An arginine on the target, a periplasmic copper-binding protein from Pseudomonadota, sits where both chains of our antibody Fv meet it. Nearby lie a short threonine-alanine turn, an aspartate-bearing loop and a cluster of methionines.

The target sequence: MVKGEVKKIDEPAGKITMKHGPIKNLDMDEDGMTMVFRVQDPAMLKQVKVGDKVQFQAERATAGITVTKIEKQK

The starting antibody: VH: EVQLVESGGGLVQPGRSLRLSCTASGFTFSSYEMDWVRQAPGKGLEWVAEIATKSSNYHTEYAESVKGRFTISRDDSKSIVYLQMNSLRTEDTALYYCTRPRPGEKKPGQYVGFGVWGKGTTVTVSS VL: DIQMTQSPSSVSASVGDRVTITCRASQSVLHFLNWYQQKPGKAPKLLIYKASNLLSGVPSRFSGSGSGTDFTLTISSLQPEDFASYFCQQDLYEGATFGGGTKVEME

Predicted structure:
């Protein structure tokens, strides 16, 4: 749903850093932001690597954003 | 009626521990992330910790000032969120609020600020 | 960490005055900036979310503006019940950082 490029993976912390496009469902209209995200399922971090182009879905926590789905983009 | 009631505050010496509890009622507790925010006497607000829902694997985050010393946890069956505070310091002296986020206007899982606050419980750390 | 700088730290004002409080973020928080009111001895109360959206029941004399790094809370005509402390808070980045607060007191 949202386009991203993986910049960093922190498996112990359950976090992924991505440069990403707009995230419309969270009212984030800026393109090209780089942010740190939590992952809902730690197994998601094993499906991608730094440099991958991805598509992802995200939800807002109280003070942060959690990836709920992530896939490599073809 | 949505309510948050904190308890467990008190006077303790530096280096000791306290466990705070926040009992929630009037809403589906297990569907909400929960936070602790503190306020030192005469000072501003400082976010302390957050715990996500079961669907987010109960993910936790901490302010740098408390990381490694405080542990947030929750018991969804009892509708309680806890803050275990170890190695207390005088700068931890504060009124501790339990808070619940406000749901956003749009899709599920979007939060906008801290919408519900308890009355707080006071922690005093002094020698 | 995101730093949120509020100014002024206090202001003395009279009923009917226009009061302006500013909040500056150390990096862009887009529009994810909330404002809270806290009366003495009470828990904080959320007034404004996403920079400019008033919660239901908040009087229209309160307004918020700004985006990016610079934000303003304005009380257009101060009322007796508005003497309180006001806090900004970012909720884009983890850490839910609050500003240091602004105390609005009777002159």
């Amino acid at each position: 749903m949202v386009k991203g490029e993986v910049k960093k993976i922190d498996e112990p912390a359950g976090k992924i850093t991505m440069k990403h496009g707009p995230i419309k469902n969270l009212d984030m209209d800026e393109d090209g932001m780089t942010m740190v995200f939590r992952v809902q399922d730690p197994a998601m971090l094993k499906q991608v690597k730094v440099g991958d182009k991805v598509q992802f879905q995200a939800e807002r926590a109280t003070a942060g954003i959690t990836v709920t789905k992530i896939e490599k983009q073809k | 009626e949505v309510q948050l009631v904190e308890s467990g505050g008190g006077l303790v010496q530096p280096g000791r521990s306290l466990r705070l509890s926040c009992t929630a009622s009037g809403f589906t507790f297990s569907s909400y992330e929960m936070d602790w925010v503190r306020q030192a006497p005469g000072k501003g607000l400082e976010w302390v910790a957050e715990i996500a829902t079961k669907s987010s694997n109960y993910h936790t985050e901490y302010a740098e000032s408390v990381k490694g010393r405080f542990t947030i946890s929750r018991d969804d069956s009892k509708s309680i969120v806890y803050l275990q505070m170890n190695s207390l310091r005088t700068e931890d002296t504060a009124l501790y609020y339990c808070t619940r986020p406000r749901p956003g206007e749009k899709k599920p899982g979007q939060y906008v600020g801290f919408g519900v606050w308890g009355k707080g419980t006071t922690v005093t750390v002094s020698s | 960490d995101i730093q949120m700088t509020q100014s002024p730290s206090s202001v003395s004002a009279s009923v009917g005055d226009r009061v302006t409080i500013t909040c500056r973020a150390s990096q862009s928080v887009l529009h994810f900036l909330n404002w809270y009111q806290q009366k003495p001895g009470k828990a904080p109360k959320l007034l404004i979310y996403k920079a400019s959206n008033l919660l239901s029941g908040v009087p229209s004399r309160f307004s918020g503006s700004g985006s990016g790094t610079d934000f303003t809370l304005t009380i257009s005509s101060l009322q007796p019940e508005d003497f309180a402390s006001y806090f900004c808070q970012q909720d884009l980045y983890e850490g839910a950082t609050f500003g240091g607060g602004t105390k609005v007191e009777m002159e």

Antibody residues are labelled HC (heavy chain) or LC (light chain) and numbered sequentially along each chain. Unlabelled residues, such as that arginine, Arg60, belong to the target. Each round modifies the parent, meaning the best design so far. All structures and binding effects here are computed, and only experiments could confirm them.

Round 1 combines HC K107Y + HC V112Y + LC E94I, and the variant is predicted to bind more avidly than the starting design. In CDR-H3, HC Tyr107 rests against Asn25 as the lysine did, while HC Tyr112 hydrogen-bonds to Asp27 and lies against Arg60, where valine made no lasting contact.

In CDR-L3, LC Ile94 trades salt bridges with Lys15 and Arg38 for packing against both residues and Val36. Long charged side chains have hydrocarbon stems, which may explain why isoleucine fits. No substitution can take sole credit, and all three pass into the new parent.

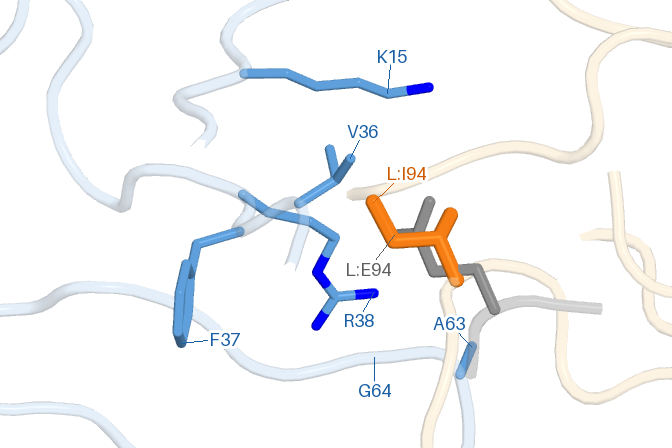
LC E94I near Lys15, Val36 and Arg38, with the old side chain gray, the new one orange and target residues blue. Here and below, any dashes link polar atoms that lie close in one sampled model; the description keeps to bonds found in a majority of the models.

Round 2 tries HC Q110L in CDR-H3, following which predicted binding is sharply reduced. The parent's glutamine hydrogen-bonds to Asp27 and the Asn25 backbone. A leucine side chain can do neither, a plausible cause, though the variant yields no reliable structure to check. The parent stays.

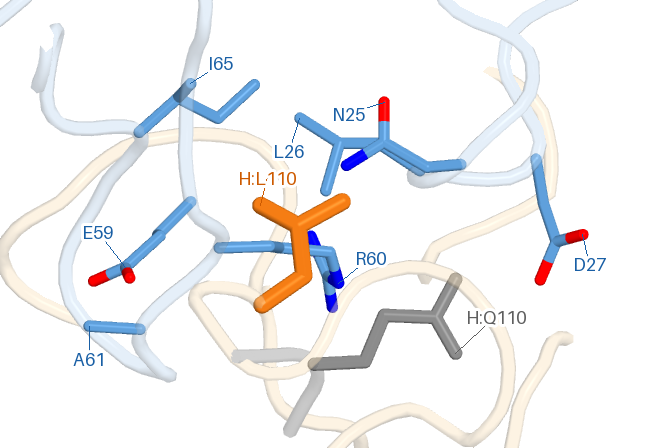
HC Q110L laid onto the parent's pose, near Asn25, Asp27 and Arg60.

Round 3 makes LC A96I in CDR-L3, and per the model, binding moves downward. Alanine touches Ala63, and isoleucine reaches Thr62 as well, but neighbouring LC Gly95 loses its backbone hydrogen bond with Ala63. The extra bulk may push the loops out of register, outweighing polar contacts gained elsewhere. Alanine is kept.

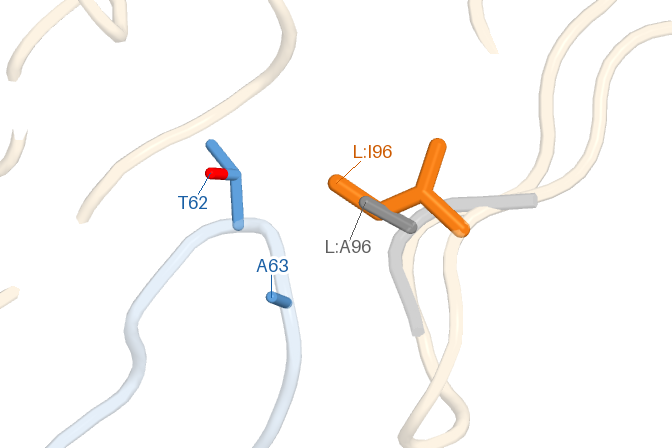
LC A96I beside Thr62 and Ala63.

Round 4 brings LC F32H + LC Q89Y + LC I94A, and my expectation is that they greatly weaken binding. In the parent, LC Phe32 lies against Asp27, Met28 and Arg60, LC Gln89 grazes Thr62, and LC Ile94 covers the Val36 patch. Lost nonpolar surface or crowding near Thr62 could be responsible, but the variant cannot be placed with confidence. The set is dropped.

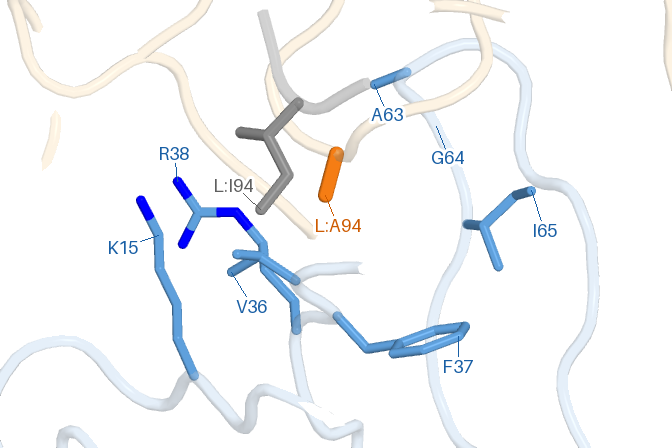
LC I94A with Lys15, Val36 and Arg38.

Round 5 tests HC Y112P, which here lowers predicted binding steeply. No dependable complex emerges. Proline cannot reproduce tyrosine's hydrogen bond to Asp27 or its broad face against Arg60, and it constrains the backbone, so either lost contacts or a reshaped CDR-H3 could be the cause. Tyrosine remains.

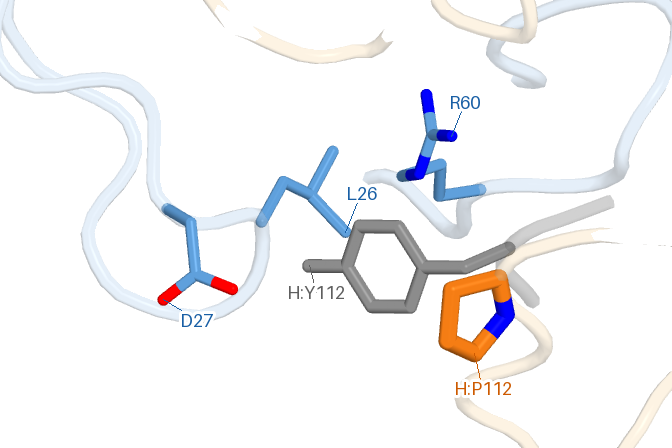
HC Y112P overlaid on the parent's pose, beside Leu26, Asp27 and Arg60.

In round 6, the HC Y111F + HC Y112N + LC D91G variant is expected to bind far less avidly than the parent. All three original residues engage Arg60: HC Tyr111 through its backbone, HC Tyr112 by packing, and LC Asp91 through a salt bridge and a backbone hydrogen bond. Removing a ring and a countercharge together may dismantle the arginine's niche, though there is no trustworthy structure to confirm it. None is retained.

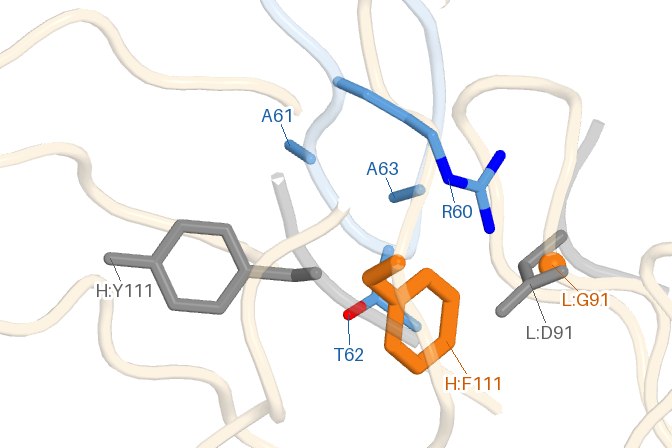
HC Y111F + LC D91G on the parent's pose, with Arg60, Ala61, Thr62 and Ala63.

Following HC S56R + LC F32P + LC K50N in round 7, modelled binding is greatly reduced. In the parent, HC Ser56 of CDR-H2 hydrogen-bonds to Gln40 and Glu59, while LC Phe32 touches Asp27 and LC Lys50 of CDR-L2 pairs with its charge. The variant has no well-defined position on the target, perhaps because two separate areas are disturbed at once. The parent stands.

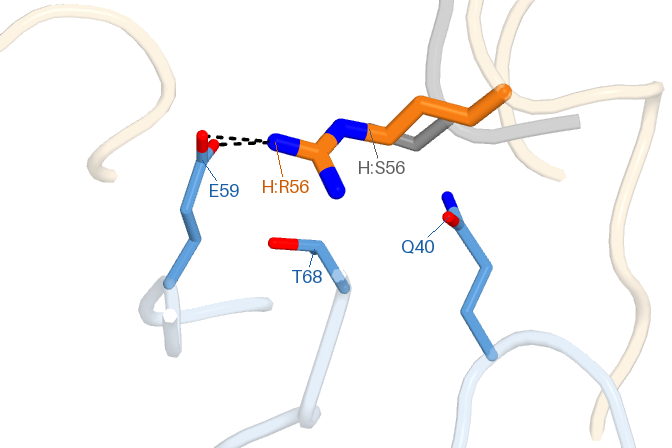
HC S56R near Gln40, Glu59 and Thr68.

Round 8 applies HC Y112L + LC L30I + LC I94E, and the model moves binding far downward. Leucine cannot hydrogen-bond to Asp27 as tyrosine does, LC position 30 changes shape beside Glu30 and Met33, and glutamate returns charge to the Val36 patch. Without a credible bound structure, these effects are hard to separate. All three are discarded.

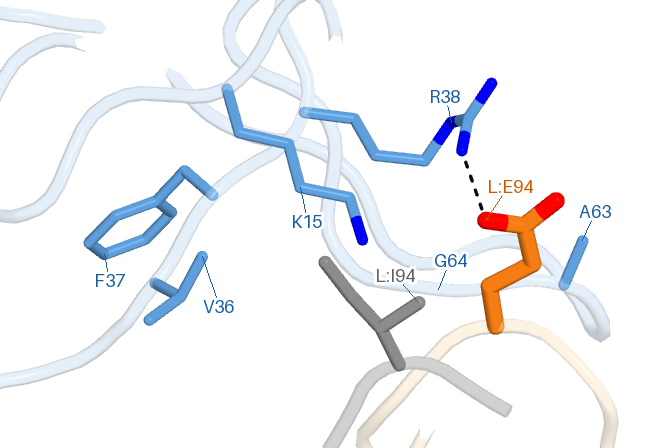
LC I94E facing Lys15, Val36 and Arg38.

Round 9 introduces HC Y111W in CDR-H3, which I expect strengthens binding. Tryptophan preserves the backbone hydrogen bonds to Arg60 and the packing against Ala61, while HC His59 picks up Thr66. The larger ring may fill the space better, although the residue's unchanged contacts do not establish that. This becomes the parent.

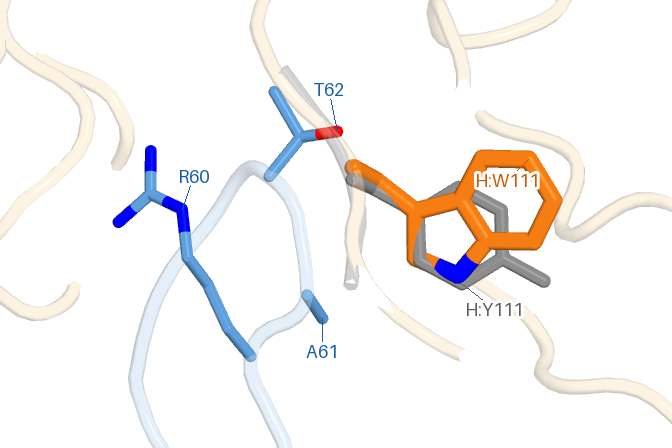
HC Y111W alongside Arg60, Ala61 and Thr62.

Round 10 makes HC E33D in CDR-H1, and here computed binding falls sharply. Glutamate sits against Ala61, whereas aspartate, one methylene shorter, only brushes Ala61 and Thr62. Salt bridges from HC Glu50 to Arg38 and HC Glu64 to Lys15 also disappear, as does a backbone bond from HC Trp111 to Arg60. With charge unchanged, reach seems to be what matters. Glutamate stays.

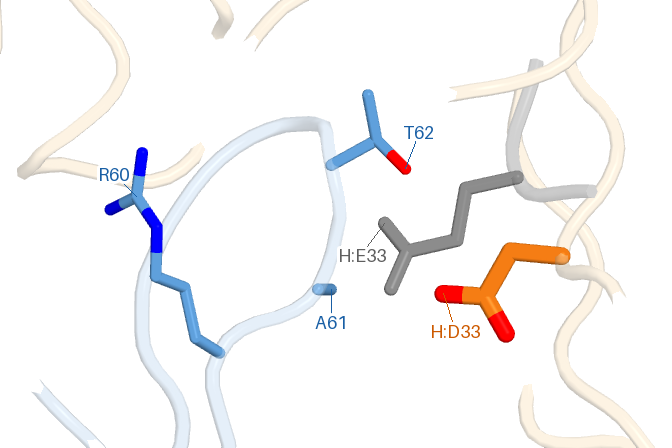
HC E33D next to Arg60, Ala61 and Thr62.

The HC S56K variant of round 11 is predicted to bind less avidly than the parent. Lysine forms a salt bridge with Glu59, replacing serine's hydrogen bonds to Glu59 and Gln40, and adjacent HC Asn57 loses its own bond to Gln40. A flexible ion pair apparently cannot repay the loss of that compact network, so serine is retained.

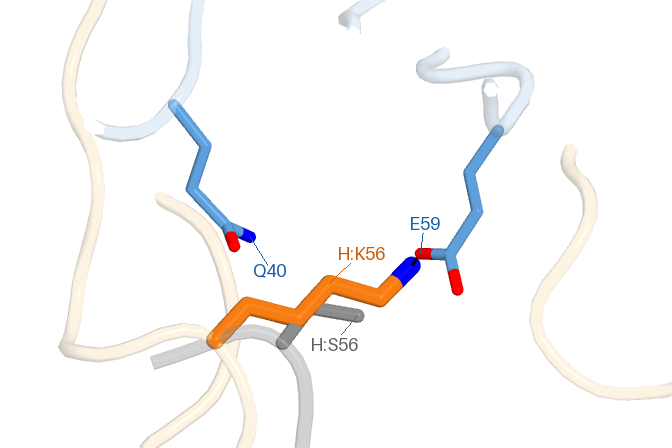
HC S56K with Gln40 and Glu59.

Following LC Y93H in round 12, predicted binding is enhanced. Both rings rest on Met35 from CDR-L3, and the only other change is a lost backbone hydrogen bond between HC Trp111 and Arg60. The smaller ring may sit more comfortably, but the contacts do not explain the gain. Histidine joins the parent.

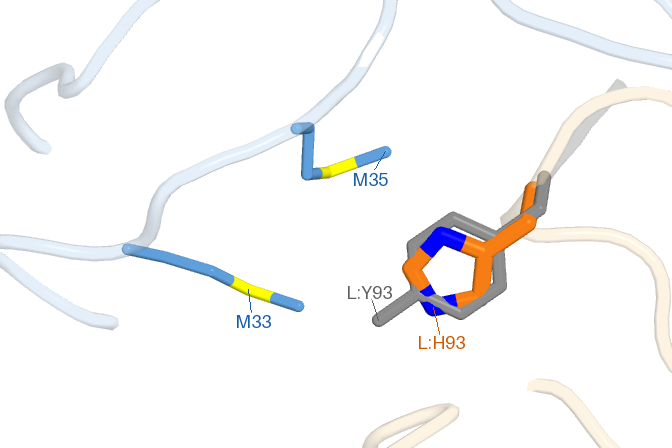
LC Y93H beside Met33 and Met35.

Round 13 combines HC E33A + HC Y107K + LC H93Y, and per the model, binding moves steeply downward. In this parent, HC Glu33 touches Ala61 and hydrogen-bonds to both the backbone and side chain of Thr62. Alanine loses all of that, while the two reversions keep their contacts with Asn25 and Met35. The truncation is the natural suspect, though undoing round 12 probably contributes. The parent is unchanged.

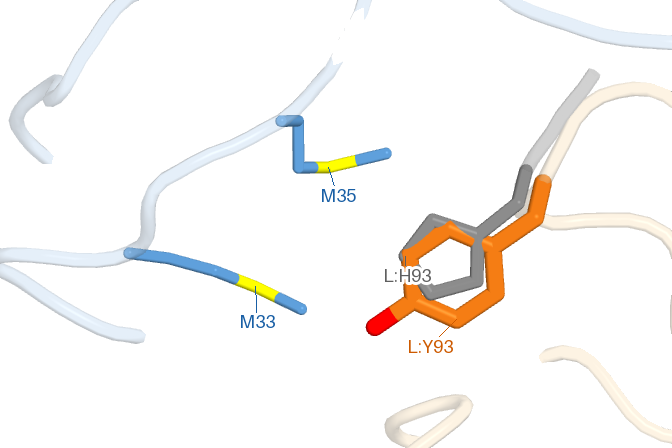
LC H93Y beside Met33 and Met35.

Round 14 tries LC F32Y in CDR-L1, and my expectation is that binding stays about the same. The ring still meets Met28 and Arg60, and it exchanges contact with Asp27 for a hydrogen bond to the Leu26 backbone. Among other losses, HC Tyr112 gives up its bond to Asp27. Gains and losses seem to cancel, and phenylalanine stays.

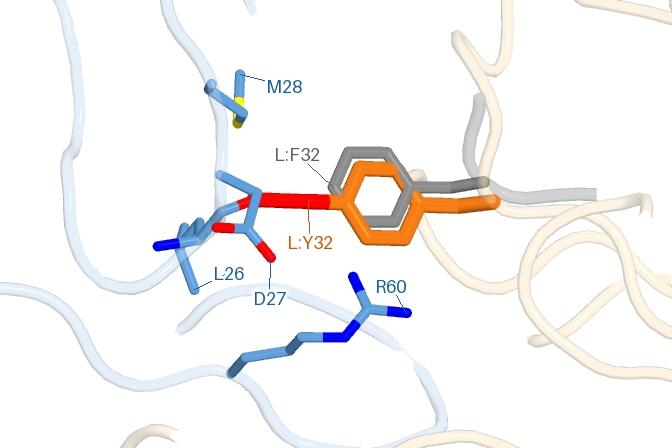
LC F32Y among Leu26, Asp27, Met28 and Arg60.

Round 15 tests LC L30I alone, and here modelled binding holds roughly steady. Isoleucine keeps Glu30 and Met33 but lets go of Met28, which LC Phe32 and LC Leu92 still cover. This tolerance in CDR-L1 suggests that the other two substitutions drove the loss in round 8. The parent keeps leucine.

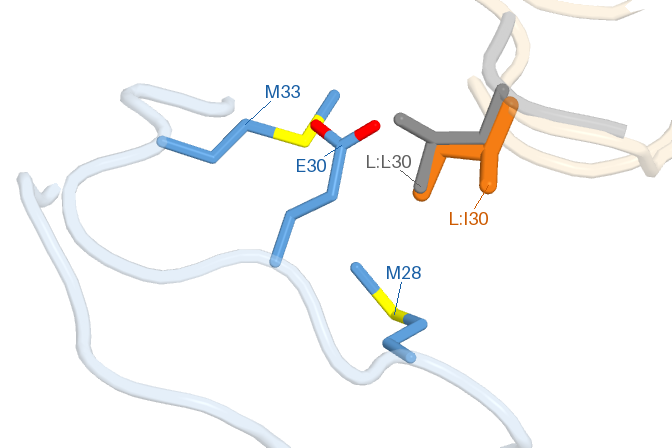
LC L30I near Met28, Glu30 and Met33.

In round 16, the LC D91E variant is predicted to bind far less avidly than the parent. Glutamate retains the salt bridge and backbone hydrogen bond to Arg60 and still touches Thr62, so local contacts do not account for the drop. Elsewhere, HC Ser56 loses Gln40 and HC His59 loses Thr66, hinting that the longer side chain shifts the target. Aspartate remains.

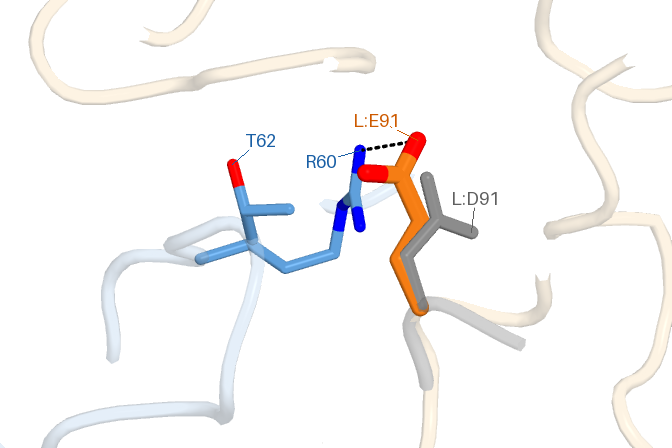
LC D91E with Arg60 and Thr62.

Following HC E50F in round 17, computed binding is essentially unaltered. This CDR-H2 glutamate pairs with Arg38 and hydrogen-bonds to the Ala63 backbone. Phenylalanine instead nestles against Ala61 and Ala63, while HC Asp35 gains a hydrogen bond to Thr62. The exchange appears about even, and the substitution is not adopted.

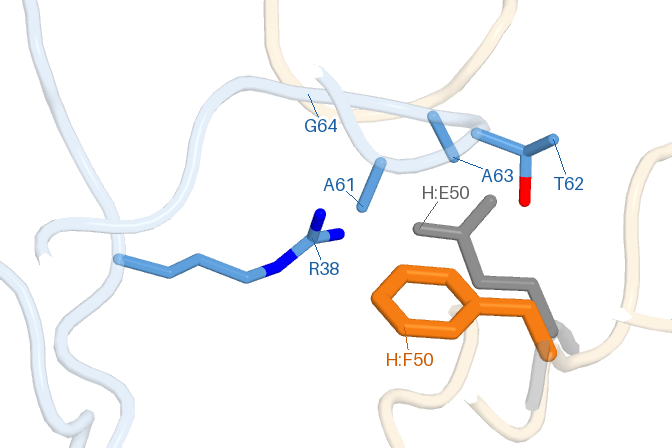
HC E50F near Arg38, Ala61, Thr62 and Ala63.

Round 18 makes HC S56V, which I expect weakens binding greatly. Valine touches Thr66 but forfeits the hydrogen bonds to Gln40 and Glu59, and HC His59 moves from Gln40 and Thr66 to Arg38. As with lysine, replacing the small hydroxyl side chain seems to unsettle CDR-H2. Serine stays.

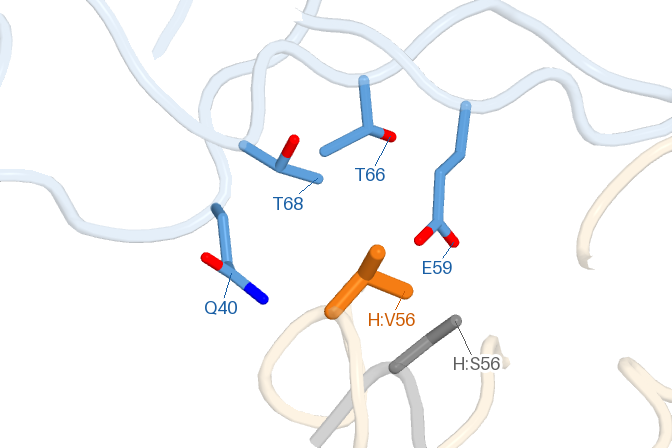
HC S56V among Gln40, Glu59, Thr66 and Thr68.

The best design is therefore the one from round 12, carrying HC K107Y + HC Y111W + HC V112Y + LC Y93H + LC E94I. It is predicted to bind far better than the start, with a confidently modelled interface.

Its sequence: VH: EVQLVESGGGLVQPGRSLRLSCTASGFTFSSYEMDWVRQAPGKGLEWVAEIATKSSNYHTEYAESVKGRFTISRDDSKSIVYLQMNSLRTEDTALYYCTRPRPGEKYPGQWYGFGVWGKGTTVTVSS VL: DIQMTQSPSSVSASVGDRVTITCRASQSVLHFLNWYQQKPGKAPKLLIYKASNLLSGVPSRFSGSGSGTDFTLTISSLQPEDFASYFCQQDLHIGATFGGGTKVEME

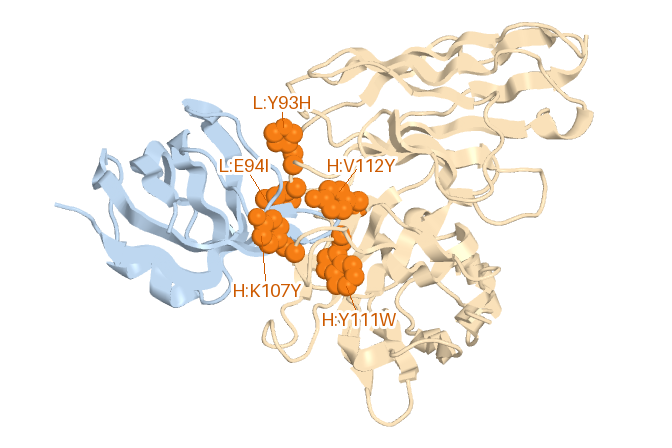
The whole final complex, with the target pale blue, the antibody pale orange and side chains that differ from the start as orange spheres.

So what does this target want? The predictions favor a close fit around the stretch from Arg60 to Ala63, with acids of particular lengths: short LC Asp91 for Arg60 and longer HC Glu33 for Ala61 and Thr62. They also favor aromatics in CDR-H3, with HC Trp111 beside Arg60 and HC Tyr112 spanning Arg60 and Asp27. Polar partners are preferred at HC Gln110, near Asn25, and HC Ser56, near Gln40 and Glu59. In CDR-L3, the favored residues are small LC Ala96 against Ala63, LC His93 on Met35 and LC Ile94 over Val36, though that isoleucine is only ever tested in combination.

There is some predicted freedom at LC positions 30 and 32, which accept close relatives, and at HC position 50, which accepts phenylalanine. The predictions argue against changing the length of the two key acids, replacing HC Ser56 or HC Gln110 with hydrophobes, adding bulk at LC position 96, and putting proline at HC position 112.